Biochemist: The target is Prp, a ribosomal processing cysteine protease from Bacillaceae. An antibody Fv is modelled against a site spanning helices, strands and loops.

Target: MTKITIERIKDGRIGSFKISGHAFFSDYGTDIVCAGISAVSVGTVNALEAICHIDSEINTVIDEKKGFLKYQLPVDLNDDDMQKAQLILEAMIVSLQTIAASYGDYVTINE

Starting Fv: VH: QVQLVQSGAEVKKPGASVKVSCKGSGYTKSNPYYHWVRQAPGQRLEWIGEIDTGYGRSKYNQKFKGRVTLTVDISASTAYMELSSLRSEDTAVYYCARTRFFRGLVIWGQGTLVTVSS VL: DVVMTQSPLSLPVTPGEPASISCRSSQSYVNKYANKIANWYLQKPGQSPQLLIYGLEFEASGVPDRFSGSGSGTDFTLKISRVEAEDVGVYYCMQKLNGKKTFGQGTKVEIK

In silico complex, binder last:
Amino acid sequence: MTKITIERIKDGRIGSFKISGHAFFSDYGTDIVCAGISAVSVGTVNALEAICHIDSEINTVIDEKKGFLKYQLPVDLNDDDMQKAQLILEAMIVSLQTIAASYGDYVTINE
Amino acid sequence: QVQLVQSGAEVKKPGASVKVSCKGSGYTKSNPYYHWVRQAPGQRLEWIGEIDTGYGRSKYNQKFKGRVTLTVDISASTAYMELSSLRSEDTAVYYCARTRFFRGLVIWGQGTLVTVSS
Amino acid sequence: DVVMTQSPLSLPVTPGEPASISCRSSQSYVNKYANKIANWYLQKPGQSPQLLIYGLEFEASGVPDRFSGSGSGTDFTLKISRVEAEDVGVYYCMQKLNGKKTFGQGTKVEIK
Repeated sequence: MTKITIERIKDGRIGSFKISGHAFFSDYGTDIVCAGISAVSVGTVNALEAICHIDSEINTVIDEKKGFLKYQLPVDLNDDDMQKAQLILEAMIVSLQTIAASYGDYVTINE
Repeated sequence: QVQLVQSGAEVKKPGASVKVSCKGSGYTKSNPYYHWVRQAPGQRLEWIGEIDTGYGRSKYNQKFKGRVTLTVDISASTAYMELSSLRSEDTAVYYCARTRFFRGLVIWGQGTLVTVSS
Repeated sequence: DVVMTQSPLSLPVTPGEPASISCRSSQSYVNKYANKIANWYLQKPGQSPQLLIYGLEFEASGVPDRFSGSGSGTDFTLKISRVEAEDVGVYYCMQKLNGKKTFGQGTKVEIK
């Protein structure tokens, strides 16, 4: 069971997300759900770096052996980058919800 | 599987330029950056800079700024490092490397020896 | 500028015994929310560097359990619980600070 947690700050903006119970780096990924979640989440972190200039290494904790990823959005982004980051993260949530709707026995999303 | 294959060894005179290529193959979606690192004989590893394969943005170690240019050819899956105004101190093995899944430099090229001698 | 200082620079080891390599950064992280990027690389004779430890303490894929990393503040440590003959080479620490990657001098580990 993959658990996805979205943490929002008081004004509704996304502050962080965590994915656990997940094999991000397994070569035996016959699990299409794990592959989909990995592509969406890792792709989103890369997009935040490329588009919003957010260093992914200093904002992402990943533990290959325990199978989790936690992302923390920096609080000191300028308004333009913050707006872009929120759009990218909302798109990630929609994509993950689409996977969970098709594979709900394998994935939970908590907001 | 991801591989980085670099161009062959080069011998240059002081004042010349060198351009080293780094061809990637396999699936590399985890991080869009190419990094360049060099190692002079008997010396430590030294980070030169990085370039983003999406937007072509580059960041340089200030030691090399003004002499180094990083570029990418997305259609050829190839990164390039050009170092100008070569000095004998630039004699080193030059590596390209990439991150994977927000980890350090996981994927390394085989290295390219650049020798600068008069 | 960040300076990374490794100790020792030469480390003769006996197979089966533990080994420890220290690395000290001249600067610490100023952003308490940022992950500490302190990585360890091994360069075996005649080979390209390979990643052993990322993010202070996490083992890279395929790295044996005998390798472990730790650190706090400006001090970082790589430990090998039981050295094997295949562990010979030069070990480098690396810190990423202010977008720049800086390597230590290297510690040459050899069997003796």

Structural biologist: The site combines hydrophobic residues, including Phe25, Val42 and Ile62, with acidic ones such as Glu49, Asp55, Glu57 and Glu64. Numbering runs sequentially along each chain, without an antibody scheme. Structures and effects on binding are all computed, not measured.

Biochemist: What does light-chain asparagine 35 to phenylalanine do in CDR-L1?

Structural biologist: It comes out about level in the prediction, so the start remains the running best. The ring keeps the backbone hydrogen bond with target Ile58 and packs more widely, but gives up hydrogen bonds to the target's Glu57 and Thr60 backbone. These effects may cancel.

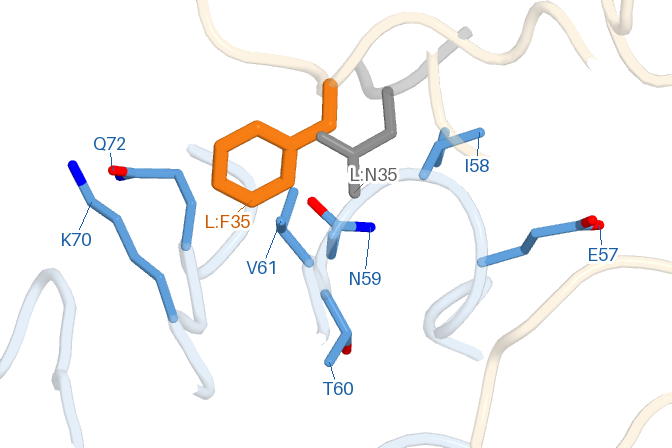
Light-chain asparagine 35 (gray) to phenylalanine (orange), with target Glu57, Ile58 and Thr60 in blue. Dashes in these pictures mark polar contacts in a single prediction; the text goes by what most predictions agree on, which may be fewer bonds.

Biochemist: And heavy-chain arginine 57 to glutamate, in CDR-H2?

Structural biologist: The calculation strongly disfavors it. Arginine donates a hydrogen bond to the backbone of target Ala50, which glutamate cannot do, and the variant has no reliable pose. Negative charge probably suits this acidic site poorly.

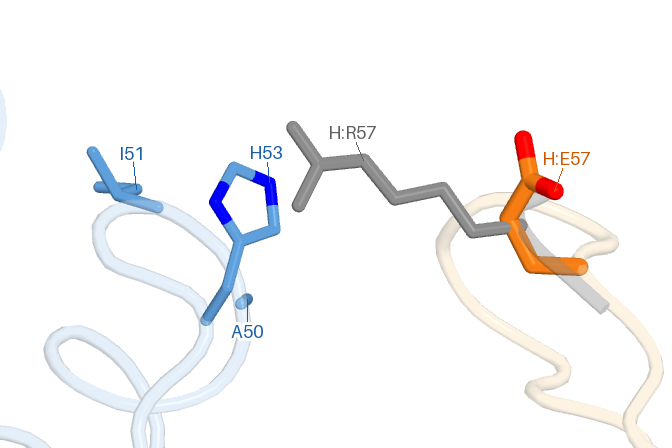
Heavy-chain arginine 57 to glutamate, near target Ala50, Ile51 and His53.

Biochemist: What about heavy-chain aspartate 52 to glutamate and arginine 103 to phenylalanine, with light-chain glycine 99 to histidine?

Structural biologist: The modelled interface improves, making this the running best. In CDR-H3, Phe103 loses the salt bridge to target Glu64 but still lies against Ile62, a natural partner for a hydrophobic ring. In CDR-L3, His99 adds a hydrogen bond to target Asp55, while CDR-H2 position 52 only grazes target Ala50 either way. No one substitution can take the credit.

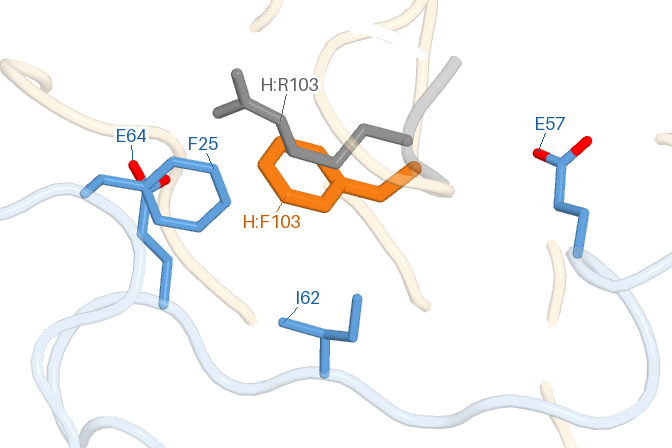
Heavy-chain arginine 103 to phenylalanine, beside target Ile62 and Glu64.

Biochemist: How do heavy-chain arginine 57 to aspartate, arginine 100 to histidine and phenylalanine 103 to leucine fare?

Structural biologist: They come out far behind, with no dependable placement. In the running best, heavy-chain Arg57 hydrogen-bonds to target Ala50 and His53, while CDR-H3's Arg100 pairs with target Glu64 and its Phe103 meets target Ile62. Losing both arginines plausibly spoils the charge match.

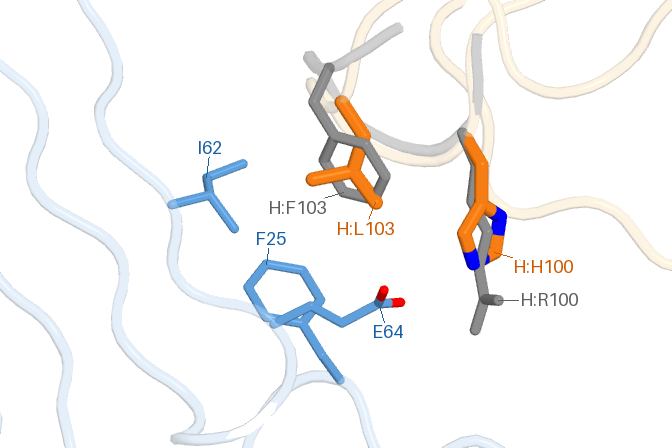
Heavy-chain arginine 100 to histidine and phenylalanine 103 to leucine, with target Phe25, Ile62 and Glu64.

Biochemist: And heavy-chain tyrosine 33 to proline and arginine 57 to aspartate, plus light-chain phenylalanine 58 to leucine?

Structural biologist: This design is heavily disfavored, and its pose is uncertain. Besides the arginine, it removes a CDR-H1 ring resting on target Glu49 and a CDR-L2 ring against target Val61 and Asp63. The acid at heavy-chain 57 is a likely contributor, given glutamate's effect there.

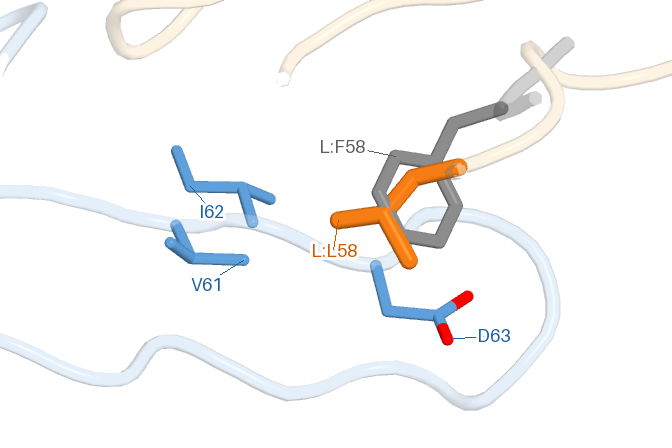
Light-chain phenylalanine 58 to leucine, by target Val61, Ile62 and Asp63.

Biochemist: What happens with heavy-chain tyrosine 55 to arginine, in CDR-H2?

Structural biologist: It comes out ahead and is carried forward. Either residue merely brushes target Ala50 and Ile51, so local contacts don't explain why, though positive charge may help. Elsewhere, heavy-chain Arg100 gains a hydrogen bond to the target's Phe25 backbone, while heavy-chain Arg57 loses its hydrogen bonds.

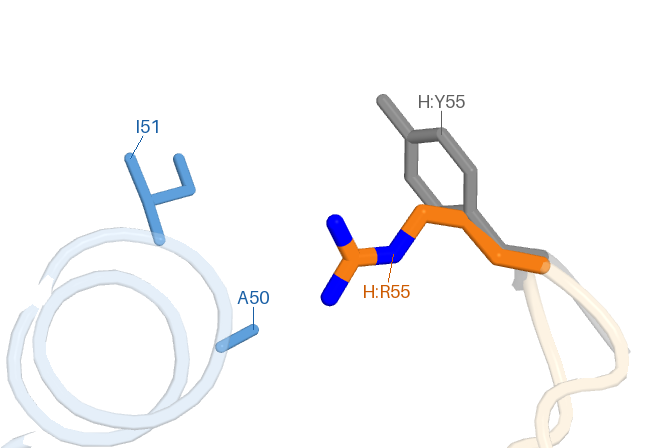
Heavy-chain tyrosine 55 to arginine, overlaid near target Ala50 and Ile51.

Biochemist: What of heavy-chain lysine 29 to phenylalanine and threonine 53 to proline, with light-chain phenylalanine 58 to asparagine?

Structural biologist: The modelled interface deteriorates sharply. In CDR-H1, Phe29 trades a hydrogen bond to the target's Ser26 backbone for wider helix packing. Light-chain Asn58 loses the ring's contact with target Asp63. Heavy-chain 53 makes no lasting contact either way, although proline could distort CDR-H2.

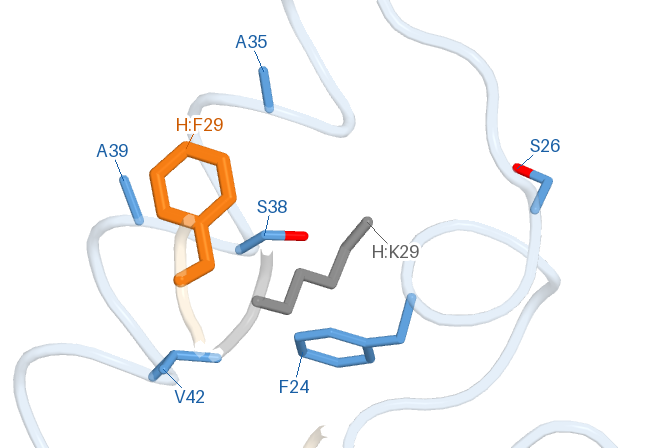
Heavy-chain lysine 29 to phenylalanine, with target Ser26, Ser38, Ala39 and Val42.

Biochemist: And heavy-chain lysine 29 to phenylalanine alone?

Structural biologist: It falls behind the running best, though less severely. The ring covers target Ala35, Ser38 and Ala39, apparently without making up for lysine's charge and hydrogen bond. The other substitutions therefore probably added to the preceding loss.

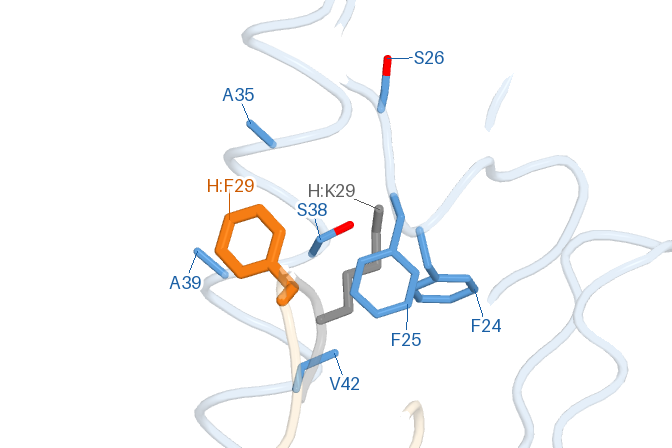
Heavy-chain lysine 29 to phenylalanine, with target Ser26, Ala35, Ser38 and Ala39.

Biochemist: How about heavy-chain glycine 104 to arginine, with light-chain tyrosine 54 and phenylalanine 58 each to tryptophan?

Structural biologist: The prediction puts it far behind, without a trustworthy pose. Light-chain Tyr54, a framework residue, hydrogen-bonds to the target backbone at Ile62 and Glu64, and light-chain Phe58 rests on target Asp63. Bulkier rings may not fit there. Gly104 makes no stable contact but could give CDR-H3 needed flexibility.

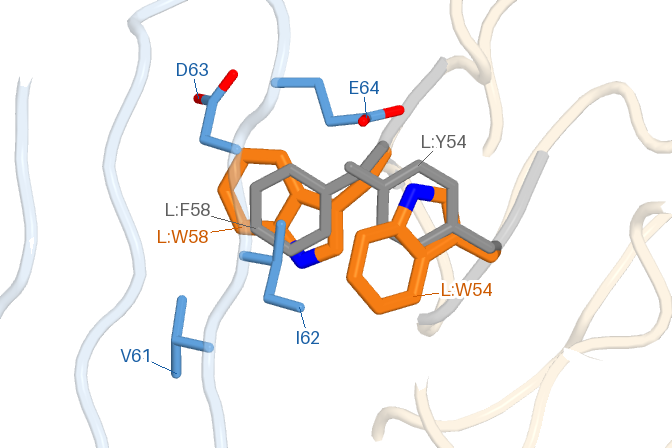
Light-chain tyrosine 54 and phenylalanine 58 to tryptophan, overlaid beside target Val61 through Glu64.

Biochemist: What about light-chain valine 30 to glutamate, asparagine 35 to serine and isoleucine 37 to proline, all in CDR-L1?

Structural biologist: The calculation favors this design, which becomes the running best. None of these positions holds a steady contact in the previous running best. Now light-chain Ser35 hydrogen-bonds to the backbone of target Glu57 and Ile58, and light-chain Pro37 nestles against both, while light-chain Glu30 stays unengaged. Proline may stiffen the loop usefully, but its effect isn't isolated.

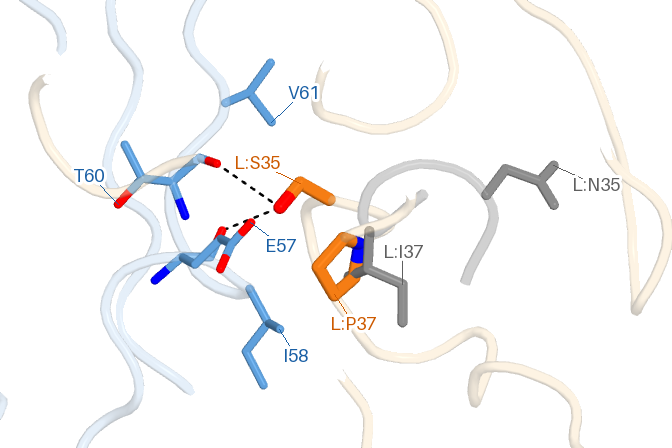
Light-chain asparagine 35 to serine and isoleucine 37 to proline, overlaid by target Glu57 and Ile58.

Biochemist: And light-chain proline 37 to asparagine, tyrosine 54 to asparagine and glutamate 59 to threonine?

Structural biologist: That is strongly disfavored, and no convincing complex emerges. It removes the proline's packing surface, the tyrosine that reaches the target backbone, and the CDR-L2 charge paired with target Lys65. Any of these could matter.

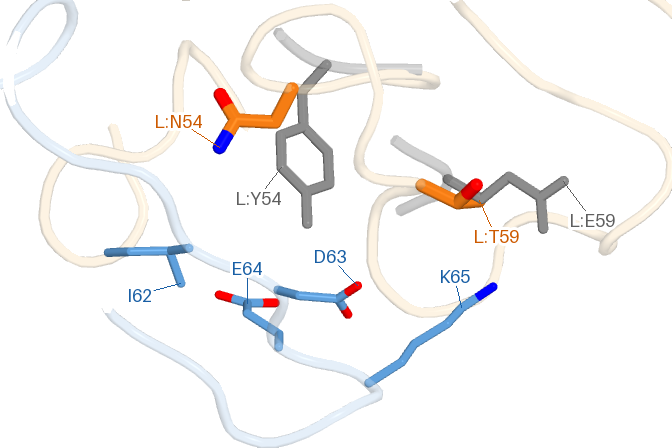
Light-chain tyrosine 54 to asparagine and glutamate 59 to threonine, with target Ile62 through Lys65.

Biochemist: What does heavy-chain phenylalanine 102 to proline do in CDR-H3?

Structural biologist: The modelled interface deteriorates. Phenylalanine sits against target Val42, Val45, Ser56 and Thr60, whereas proline contacts target Ile62 instead. Heavy-chain Phe101 picks up target Val45, but seemingly cannot replace the missing ring.

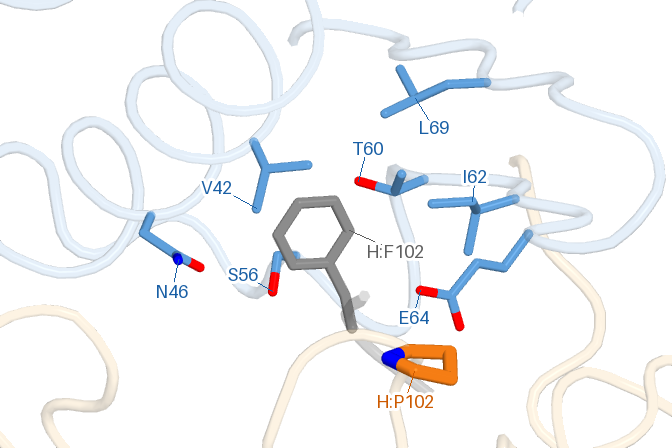
Heavy-chain phenylalanine 102 to proline, among target Val42, Ser56, Thr60 and Ile62.

Biochemist: How about heavy-chain arginine 57 to leucine and phenylalanine 101 to tyrosine, with light-chain lysine 96 to leucine?

Structural biologist: It comes out far behind and cannot be placed reliably. Leucine can supply neither arginine's hydrogen bond to target Ala50 nor the CDR-L3 lysine's salt bridges to target Asp55 and Glu57. Tyrosine might also bury a hydroxyl where phenylalanine meets target Phe24, Phe25, Val42 and Ile62.

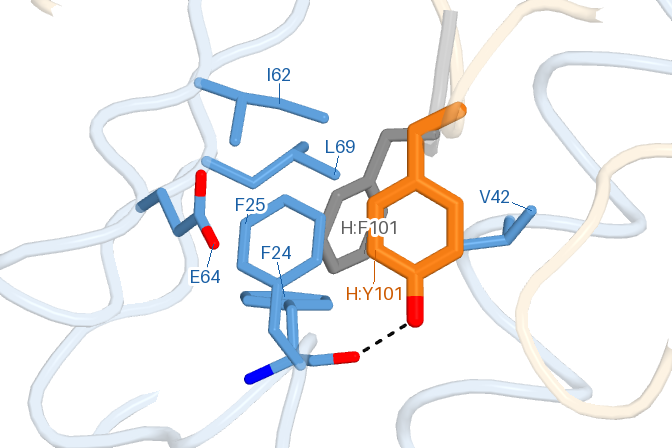
Heavy-chain phenylalanine 101 to tyrosine, among target Phe24, Phe25, Val42 and Ile62.

Biochemist: And light-chain histidine 99 to arginine?

Structural biologist: The modelled interface improves, giving a new running best. Histidine by now only skims target Asp55, whereas arginine forms a salt bridge with target Glu49. Its length and positive charge probably account for the gain.

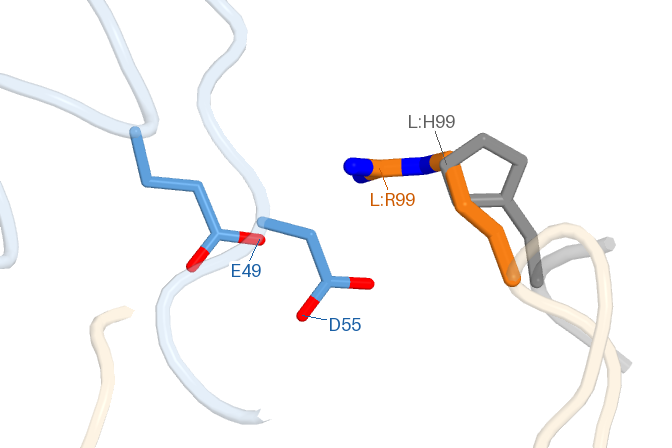
Light-chain histidine 99 to arginine, with target Glu49 and Asp55.

Biochemist: What of heavy-chain arginine 55 to valine and arginine 100 to tyrosine, with light-chain lysine 32 to asparagine?

Structural biologist: The calculation disfavors it by a wide margin. Heavy-chain Tyr100 loses salt bridges to target Asp27 and Glu64 and the hydrogen bond to target Phe25. In CDR-L1, Asn32 loses a salt bridge to target Asp76, and heavy-chain Val55 makes no lasting contact. Removing so much positive charge is the likely cause.

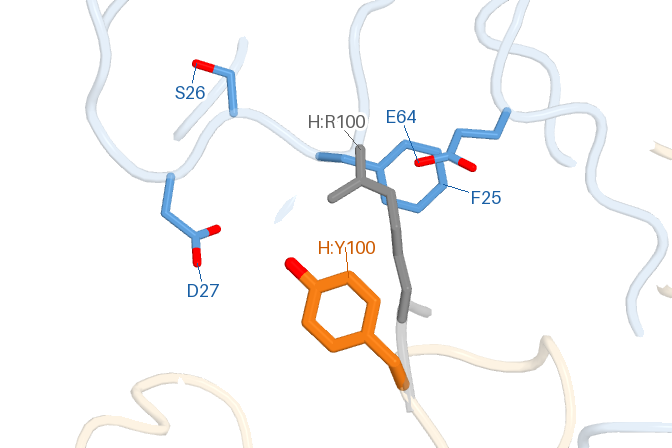
Heavy-chain arginine 100 to tyrosine, near target Phe25, Asp27 and Glu64.

Biochemist: And heavy-chain phenylalanine 103 to asparagine?

Structural biologist: It comes out behind. Asparagine still touches target Ile62 and adds a hydrogen bond to target Glu64, but heavy-chain Arg100 stops packing against that glutamate. The added bond may not repay the loss of a large nonpolar surface.

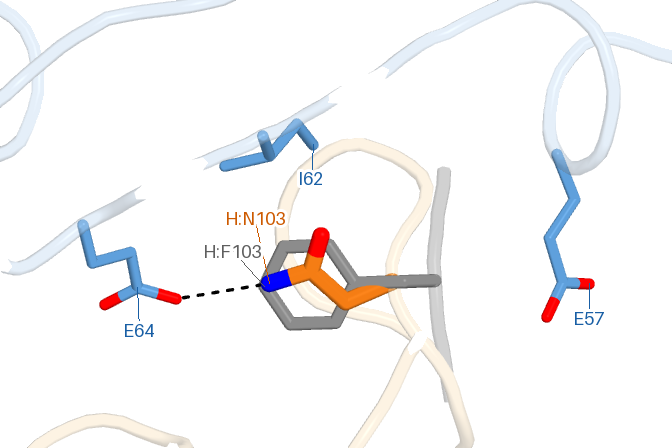
Heavy-chain phenylalanine 103 to asparagine, beside target Ile62 and Glu64.

Biochemist: Which design is best overall?

Structural biologist: The one carrying heavy-chain Glu52, Arg55 and Phe103 with light-chain Glu30, Ser35, Pro37 and Arg99. It is predicted to be far ahead of the start, with a confidently modelled interface.

Its sequence: VH: QVQLVQSGAEVKKPGASVKVSCKGSGYTKSNPYYHWVRQAPGQRLEWIGEIETGRGRSKYNQKFKGRVTLTVDISASTAYMELSSLRSEDTAVYYCARTRFFFGLVIWGQGTLVTVSS VL: DVVMTQSPLSLPVTPGEPASISCRSSQSYENKYASKPANWYLQKPGQSPQLLIYGLEFEASGVPDRFSGSGSGTDFTLKISRVEAEDVGVYYCMQKLNRKKTFGQGTKVEIK

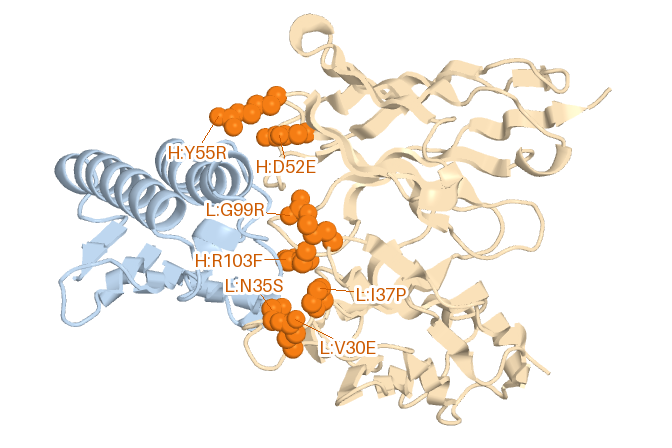
The whole final complex, with the target pale blue, the binder pale orange and side chains differing from the start as orange spheres.

Biochemist: So what does this target want from a binder?

Structural biologist: The predictions favor a hydrophobic center, with heavy-chain phenylalanines 101 to 103 covering target Phe25, Val42, Val45 and Ile62. Around it they favor long basic side chains: heavy-chain Arg100 and light-chain Lys32, Lys96 and Arg99 facing target acids, heavy-chain Lys29 and Arg57 reaching the target backbone, and heavy-chain Arg55 nearby. Target Lys65 is the exception, pairing with light-chain Glu59 and Asp65.

Light-chain Ser35, Pro37, Tyr54 and Phe58 follow the target from Glu57 to Glu64, although their support, like that of several other positions, comes from combined substitutions. The clearest things to avoid are an acid at heavy-chain 57, phenylalanine at heavy-chain 29, and proline or asparagine replacing the rings at heavy-chain 102 and 103, respectively.